Researcher: The target is the 8-oxo-dGTP diphosphatase MutT from the Patescibacteria group: MFSMKRVAVAVIQHPENGRFLLVSSTSAYGEFTGFLYPPGGEIEEGETKQDALRRELREELDLEIEPIREIAETPGDVEGQITYWWECRVISGELKKSEELDNAGWFLREEMRELNIWPATEAFFREYIDVPRVVKEKEKV

The starting design is a 93-residue minibinder: GRAGAGEFWASLSPEERRERYDVLFDFFAAFSAENAELLENIPELKELLFEYRRKANKLFGGREGLTLAELVERRDALYRELKAEAAEIVARQ

Co-folded model of the target and the binder:
């Protein structure tokens, strides 16, 4: 593989009601159109993860955020792809989605059960957010 | 996730997606919880789990459109491989 794709995403839980900030975009290429995930994007050359997160949240959602800590690193679909999941909080701004997003909002973890969630996002939540409270029933073979 | 994966997933109901996700991912979460101390202390085991999560992601996002039964079979094979390799790594400590 000729280059590594590095993506950072902001895991933001609303301090008053516990909802998570999720977005979806219209994909010009039709992969998981309409599926929800935490906002973020590719880390540009010379950019820190924190700076990428601030830039993406400002551009996509008109929010100023504080990146707090890295929660996890997970693989992408191909060798060399990696997603950095960062705990963040909103410092200021009112949520205003950009034209490249078709949805943006605050969702309870329970509500996510009935929504179209990117597979990698659901995996992240199950492993890093739900783990002390939830190991879902296992399918019997 | 490749060309066609989104179309397959869009054809499934939310319940069908949840079933497939449950088959594939709850399993790895349980493995992580059961082996938390070992994963904390053995870098090779962390790397192994990372690799197997990538393999699972490919099954989940695959273009093949597997039936639920086929997905279960593939999941069970991955689990057996993961457990065998994990045991070898632990034995070398």
């Amino acid at each position: 593989m000729f280059s590594m794709k590095r993506v950072a995403v902001a895991v933001i839980q609303h301090p008053e009601n516990g909802r998570f900030l999720l977005v979806s975009s219209t994909s010009a290429y039709g992969e998981f159109t309409g599926f929800l995930y935490p906002p973020g994007g590719e880390i540009e050359e010379g950019e820190t993860k924190q700076d990428a997160l601030r830039r993406e949240l400002r551009e996509e959602l008109d929010l100023e955020i504080e990146p707090i800590r890295e929660i996890a690193e997970t693989p992408g679909d191909v060798e060399g792809q990696i997603t950095y999941w960062w705990e963040c909080r909103v410092i200021s701004g009112e949520l205003k989605k950009s034209e490249e997003l078709d949805n943006a909002g605050w969702f309870l973890r329970e509500e996510m059960r009935e929504l179209n969630i990117w597979p990698a996002t659901e995996a992240f939540f199950r492993e890093y957010i739900d783990v002390p409270r939830v190991v879902k029933e296992k399918e019997k073979v | 996730g490749r060309a066609g994966a989104g179309e397959f997933w869009a054809s499934l109901s939310p319940e069908e997606r949840r079933e497939r996700y449950d088959v594939l991912f709850d399993f790895f979460a349980a493995f992580s919880a059961e082996n938390a101390e070992l994963l904390e202390n053995i870098p090779e085991l962390k790397e192994l789990l990372f690799e197997y999560r990538r393999k699972a992601n490919k099954l989940f996002g695959g273009r093949e459109g597997l039936t639920l039964a086929e997905l279960v079979e593939r999941r069970d094979a991955l689990y057996r491989e993961l457990k065998a390799e994990a045991a070898e790594i632990v034995a070398r400590q």

Where do they meet?

Modeller: Mostly along the binder's second and third helices. They face the target's helical stretch around Pro119 to Tyr128, a strand carrying Thr74 and Pro75, and loops bearing Phe32, Phe35 and Asn116. All structures and binding effects here are computed; none of these binders has been made or tested.

Researcher: Trial 1 changes the binder's Arg53 to Asn. Is predicted binding worse or better?

Modeller: Much worse. Arg53, in the third helix, rests on the target's Pro75 and forms a salt bridge with its Glu127. With Asn, no reliable bound arrangement emerges. A short, neutral side chain probably cannot replace that reach and charge.

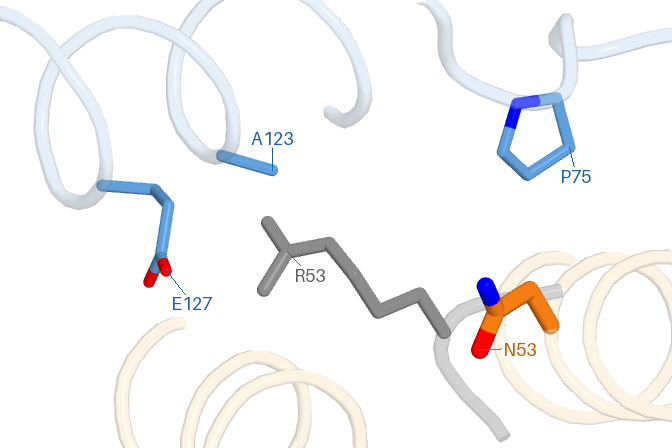
Arg53 to Asn near the target's Pro75, Ala123 and Glu127, with the old side chain gray, the new one orange and target residues blue. Only one of the repeated predictions is pictured each time, with dashes for its possible hydrogen bonds; the discussion ignores those that don't recur across predictions.

Researcher: Trial 2 is Phe28 to Met. Tell me plainly whether it helps or harms modelled binding.

Modeller: It helps greatly, giving the best design so far. Phe28, in the second helix, has no lasting target contact, and Met only grazes the target's Glu127. Elsewhere, the binder's Phe25, Ser32 and Arg53 gain packing against the target's Pro119, Glu127 and Thr74 respectively, while its Tyr21 leaves Arg126. Flexible Met may let its neighbours settle better.

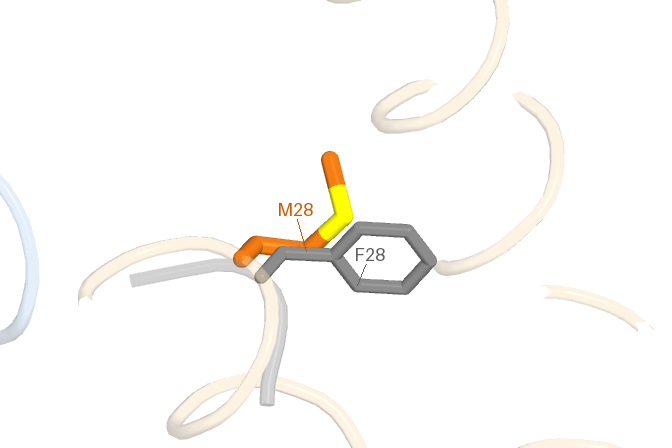
Phe28 to Met, with no target residue near enough to draw.

Researcher: Can you tell me whether trial 3, Glu7 to Ala, improves or worsens predicted binding?

Modeller: Neither; it looks neutral and is not kept. Both side chains merely brush the target's Glu31 from the first helix, so the charge seems to matter little.

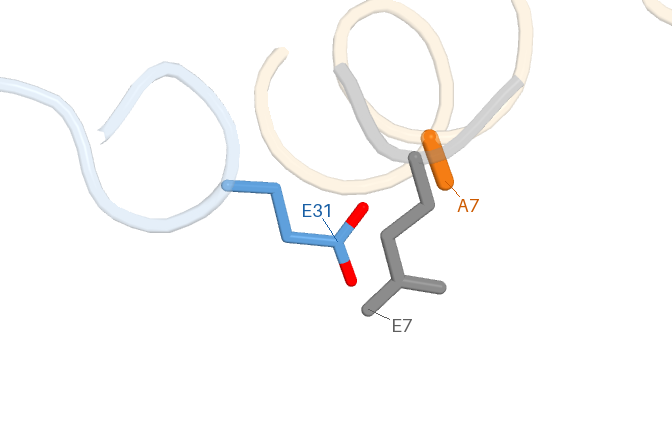
Glu7 to Ala beside the target's Glu31.

Researcher: How does trial 4, Tyr21 to Val, change affinity?

Modeller: It is predicted to lower it sharply. Tyr21, in the second helix, hydrogen-bonds to the backbone of the target's Ile117 and lies against Pro119 and Glu122. Val keeps only the Glu122 contact, and the binder's Phe25 also loses Pro119. Both the ring and its hydroxyl appear useful.

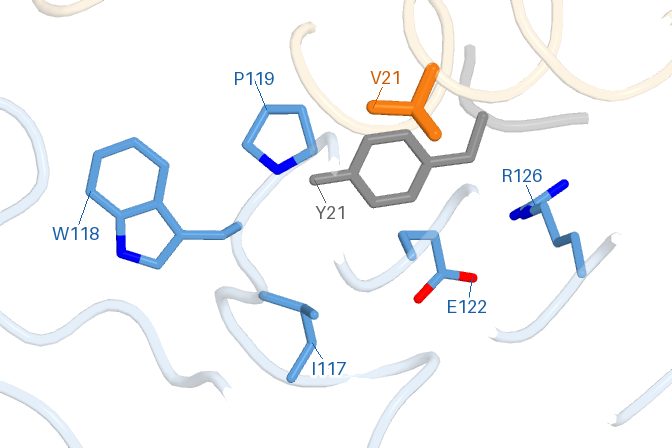
Tyr21 to Val near the target's Ile117, Pro119 and Glu122.

Researcher: Would one anticipate trial 5, Arg17 to Lys, to bind less well than the best design so far?

Modeller: No, comparable binding is anticipated, and Arg stays. Either side chain hydrogen-bonds from the second helix to the target's Asn116. The binder's Trp9 loses packing on the target's Phe32, and its Tyr21 on Pro119, at no evident cost.

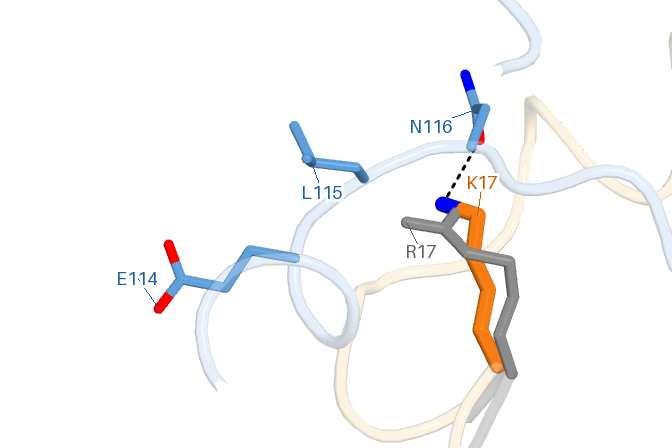
Arg17 to Lys near the target's Glu114, Leu115 and Asn116.

Researcher: Is computed binding worse or better in trial 6, with Arg53 to Leu?

Modeller: Far worse. Arg53 now lies across the target's Thr74 and Pro75, pairs with Glu127 and hydrogen-bonds to Tyr128. Leu yields no dependable complex. It could supply hydrophobic surface but neither polar bond, which suggests that packing alone is insufficient here.

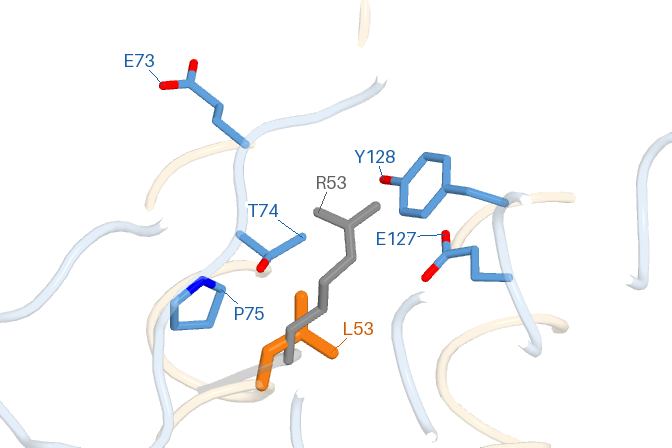
Arg53 to Leu near the target's Thr74, Pro75, Glu127 and Tyr128.

Researcher: Does Phe50 to Arg, in trial 7, help or harm predicted binding?

Modeller: It harms it severely. From the third helix, Phe50 covers the target's Glu73, Thr74, Pro75 and Ile82. With Arg, the binder has no convincing placement. Despite the nearby acid, this patch seems to prefer a broad nonpolar ring.

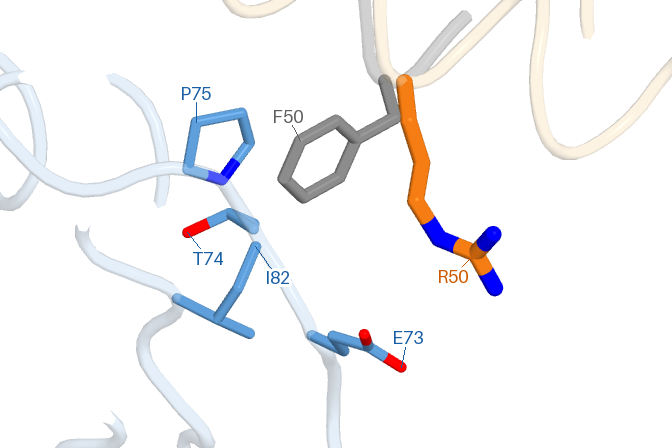
Phe50 to Arg by the target's Glu73, Thr74, Pro75 and Ile82.

Researcher: Trial 8 combines Ala3 to Glu with Arg53 to Lys. Does that improve or worsen modelled binding?

Modeller: It improves it, and both edits carry forward. Ala3, in the opening loop, has no stable contact, while Glu just reaches the target's Glu31. Lys53 gives up the target's Thr74 but retains Pro75, the Glu127 salt bridge and the Tyr128 hydrogen bond, and the binder shifts position. Neither edit can be credited alone, but Lys preserves the long, positive side chain that Asn and Leu lack.

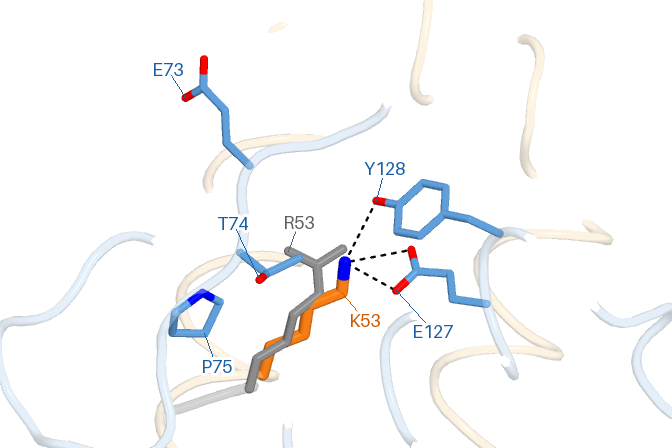
Arg53 to Lys near the target's Pro75, Glu127 and Tyr128.

Researcher: What does trial 9, Arg75 to Gln, do to affinity?

Modeller: It raises the predicted affinity, making this the best design so far. Neither residue at this fourth-helix position holds the target. The binder's Phe25 gains packing on the target's Arg126, and its Asn35 a hydrogen bond to the backbone of Val141, while its Trp9 loses Pro119. The effect is presumably indirect.

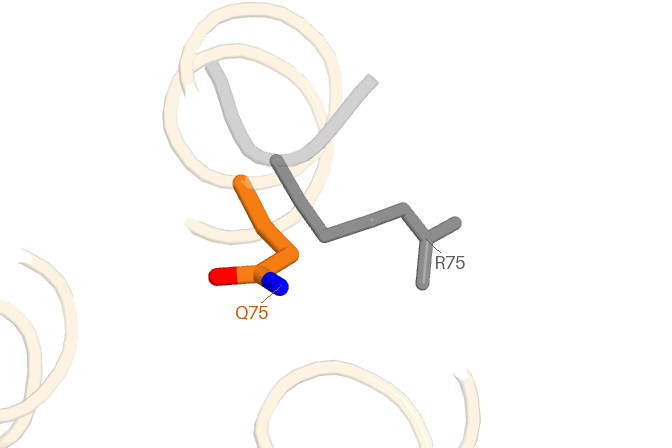
Arg75 to Gln, with no target residue within drawing range.

Researcher: Would one expect weaker binding in trial 10, with Asn57 to Phe?

Modeller: Yes, much weaker binding is expected. Asn57, in the third helix, skims the target's Pro75, Gly76 and Asp77, whereas Phe presses against Pro75, Ala120 and Ala123. However, the binder's Ala5, Ala10 and Arg17 lose their packing on the target's Phe32, Phe35 and Asn116 respectively. In this setting, the local gain may come at the expense of fit elsewhere.

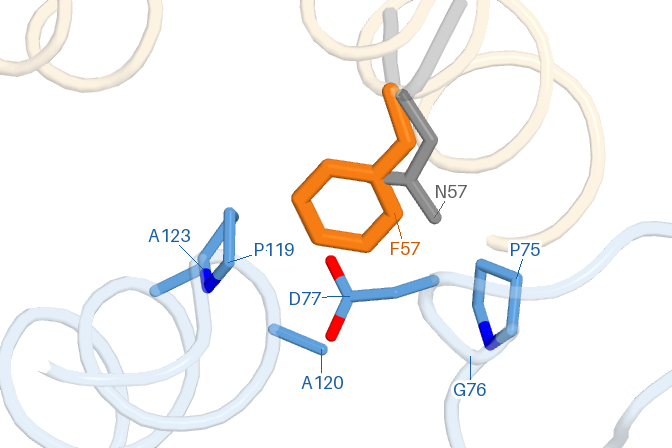
Asn57 to Phe near the target's Pro75, Ala120 and Ala123.

Researcher: Is predicted binding worse or better with trial 11, Phe50 to Leu?

Modeller: Much worse. Phe50 sits against the target's Thr74 and Pro75, while Leu makes only glancing contact with Glu73 and Pro75. Leu is hydrophobic too, so the ring's size and flat shape probably matter.

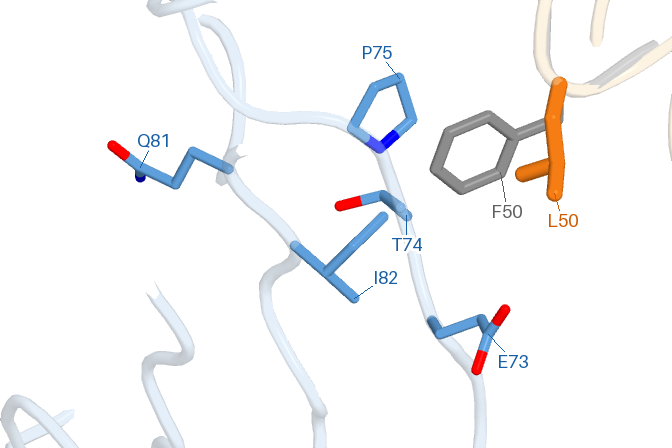
Phe50 to Leu by the target's Glu73, Thr74 and Pro75.

Researcher: Trial 12 returns to Arg17 to Lys. Tell me plainly whether it helps or harms modelled binding now.

Modeller: It harms it. Arg17 here both hydrogen-bonds to and packs against the target's Asn116. Lys keeps only the bond, and the binder's Phe25 loses the target's Glu122. The same edit is neutral in trial 5, so its effect seems to depend on the surrounding design.

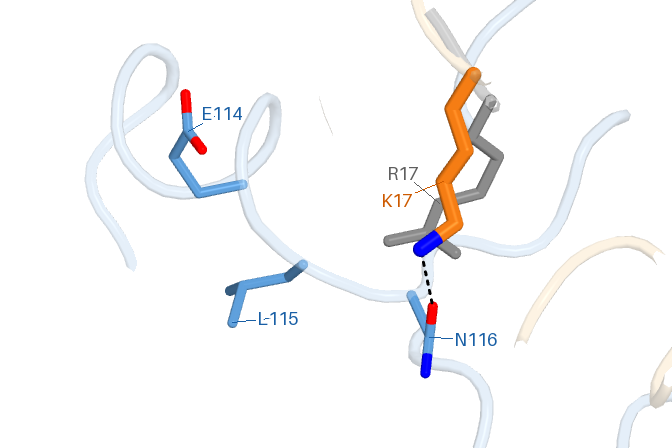
Arg17 to Lys beside the target's Asn116.

Researcher: Trial 13 brings Arg17 to Phe, Asp26 to Asn and Glu34 to Gln. Do they improve or worsen predicted binding?

Modeller: They worsen it greatly, leaving no trustworthy complex. All three lie in the second helix. Phe cannot make Arg17's hydrogen bond to the target's Asn116, and Asn lacks the charge for Asp26's salt bridge to its Arg126. Glu34 only brushes the target's Glu139 and Lys140. The first two are plausible causes, but their effects cannot be separated.

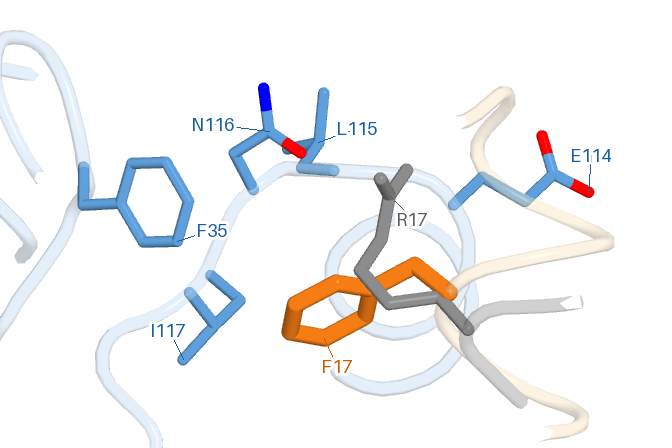
Arg17 to Phe near the target's Phe35, Asn116 and Ile117.

Researcher: How does trial 14, Ala86 to Gln, change affinity?

Modeller: It lowers the computed affinity. Ala86, in the fourth helix, nestles against the target's terminal Val141, and Gln does not. The binder's Phe31 and Asn35 lose their hold on that valine too. A larger, polar side chain may crowd out the target's tail.

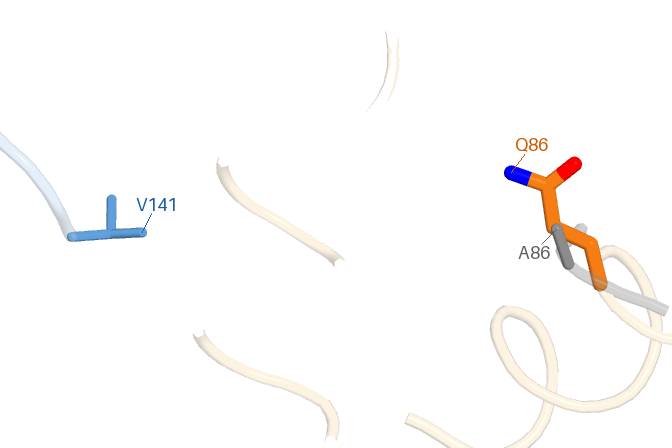
Ala86 to Gln beside the target's Val141.

Researcher: Would one anticipate trial 15, Tyr21 to Arg, to bind less well than the best design so far?

Modeller: Yes, far weaker binding is anticipated. Arg keeps the target's Glu122 but loses Pro119, and bonds to the backbone of Arg113 instead of Ile117. The binder moves, gaining a salt bridge from its Lys58 to the target's Glu79, while its Ala5 and Trp9 leave Phe32 and its Ala29 leaves Glu127. As with Val, losing Tyr's particular fit seems costly.

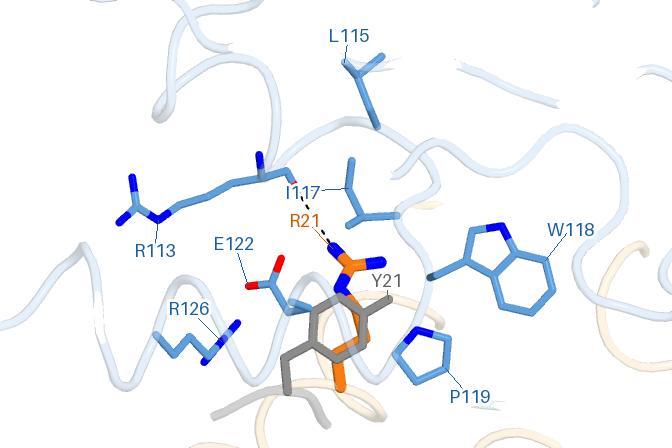
Tyr21 to Arg near the target's Arg113, Ile117, Pro119 and Glu122.

Researcher: Trial 16 combines Asn57 to Phe, Gly61 to Ala and Asp76 to Ala. Is predicted binding worse or better?

Modeller: Worse. Phe57 again replaces light contacts with packing on the target's Pro75, Ala120 and Ala123. The binder's positions 61 and 76 make no steady contact before or after. Its Ala5 and Arg17 lose packing on the target's Phe32 and Asn116, and its Asn35 loses the bond to Val141. The drop is smaller than with Phe57 alone, though the contacts do not show why.

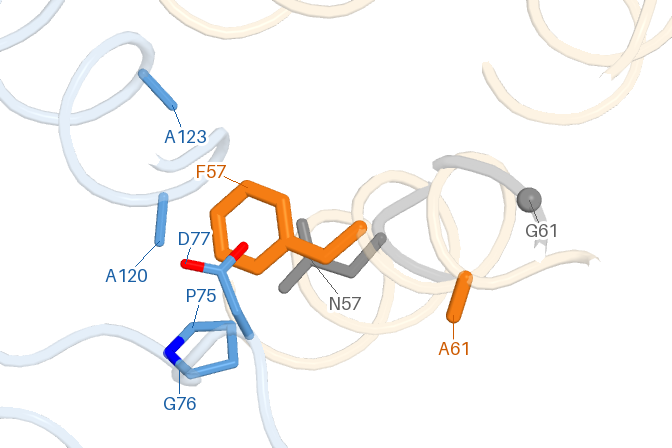
Asn57 to Phe and Gly61 to Ala, with the target's Pro75, Ala120 and Ala123.

Researcher: Do Trp9 to Ile, Met28 to Lys and Phe31 to Tyr, together in trial 17, help or harm modelled binding?

Modeller: They harm it badly. Trp9 rests on the target's Phe32 and Phe35, Met28 grazes its Ala123 and Glu127, and the binder's Phe31 meets its Val141. The variant finds no settled position. Lost aromatic packing or the new charge could contribute, but no edit is isolated.

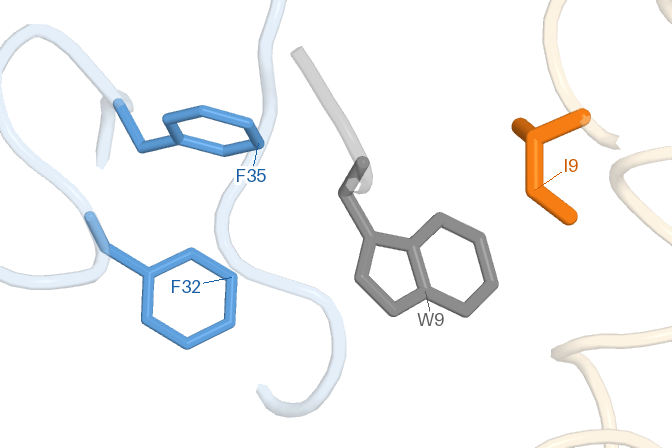
Trp9 to Ile by the target's Phe32 and Phe35, with the variant overlaid on the earlier design's pose.

Researcher: Can you tell me whether trial 18, Asp26 to Glu with Phe50 to Ile, improves or worsens predicted binding?

Modeller: It worsens it greatly. Glu26 keeps the charge yet loses the salt bridge to the target's Arg126, and Ile50 keeps Pro75 but loses Thr74. The binder's Arg17 and Ala29 also lose packing on the target's Asn116 and Glu127. Both edits conserve chemistry but alter shape, and either could be responsible.

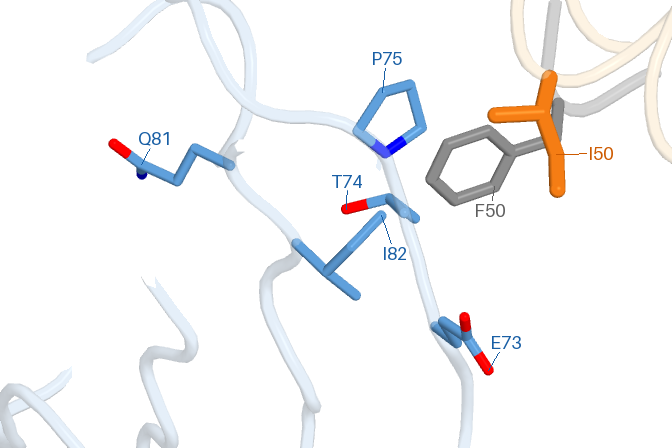
Phe50 to Ile by the target's Thr74, Pro75 and Ile82.

Researcher: Trial 19 combines Arg17 to Lys, Asn57 to Phe and Gly62 to Glu. How does affinity change?

Modeller: It is predicted to rise, and all three are kept. Lys17 retains the hydrogen bond to the target's Asn116, without Arg's packing. Phe57 now reaches the target's Pro119 as well as Pro75, Ala120 and Ala123. Position 62 makes no steady contact either way.

The binder shifts: its Trp9 bonds to the target's Asn116, its Tyr21 packs against Ile117, and its Phe60 meets Phe32. Meanwhile its Ala5 and Trp9 leave the target's Phe32, and its Ala10 leaves Phe35. Lys17 and Phe57 each lower predicted binding alone on this background, so the combination may allow a seating that accommodates the ring. Glu62's share is unknown.

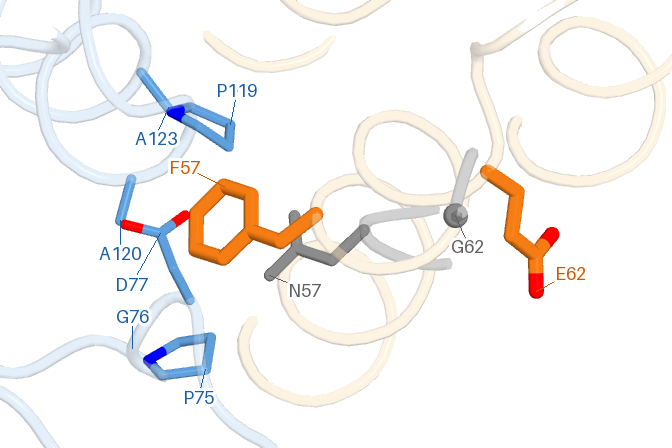
Asn57 to Phe and Gly62 to Glu, with the target's Pro75, Pro119, Ala120 and Ala123.

Researcher: Which design is best overall?

Modeller: The one from trial 19: GREGAGEFWASLSPEEKRERYDVLFDFMAAFSAENAELLENIPELKELLFEYKRKAFKLFGEREGLTLAELVERQDALYRELKAEAAEIVARQ

It carries Glu3, Lys17, Met28, Lys53, Phe57, Glu62 and Gln75. It is predicted to bind far better than the start, with a confidently modelled interface.

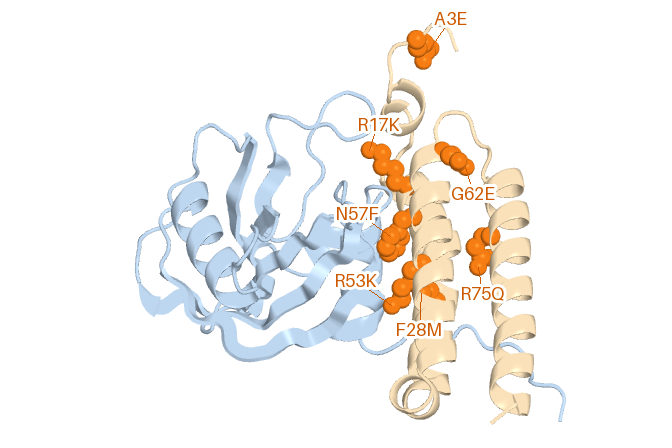
The whole final complex, with the target pale blue, the binder pale orange and side chains that differ from the start as orange spheres.

Researcher: What does this target want from a binder?

Modeller: The predictions favor aromatic rings against its prolines, with well-placed polar bonds around them. The binder's Phe50 covers the target's Thr74 and Pro75, its Phe25 and Phe60 meet Pro119, and its Tyr21 bonds to the Ile117 backbone. Position 53 wants a long, positive side chain for the target's Glu127, and position 17 a hydrogen-bond donor for its Asn116. The binder's Asp22 and Asp26 pair with the target's Arg126, and its Trp9 lies against Phe35, though none is changed alone.

The predictions also favor Met over Phe at binder position 28 and Gln over Arg at 75, both apparently acting indirectly, and Phe57 only alongside Lys17 and Glu62. They argue against shortened or uncharged side chains at 53, against replacing the rings at 21 and 50 with aliphatic or charged ones, and against a larger polar residue at 86.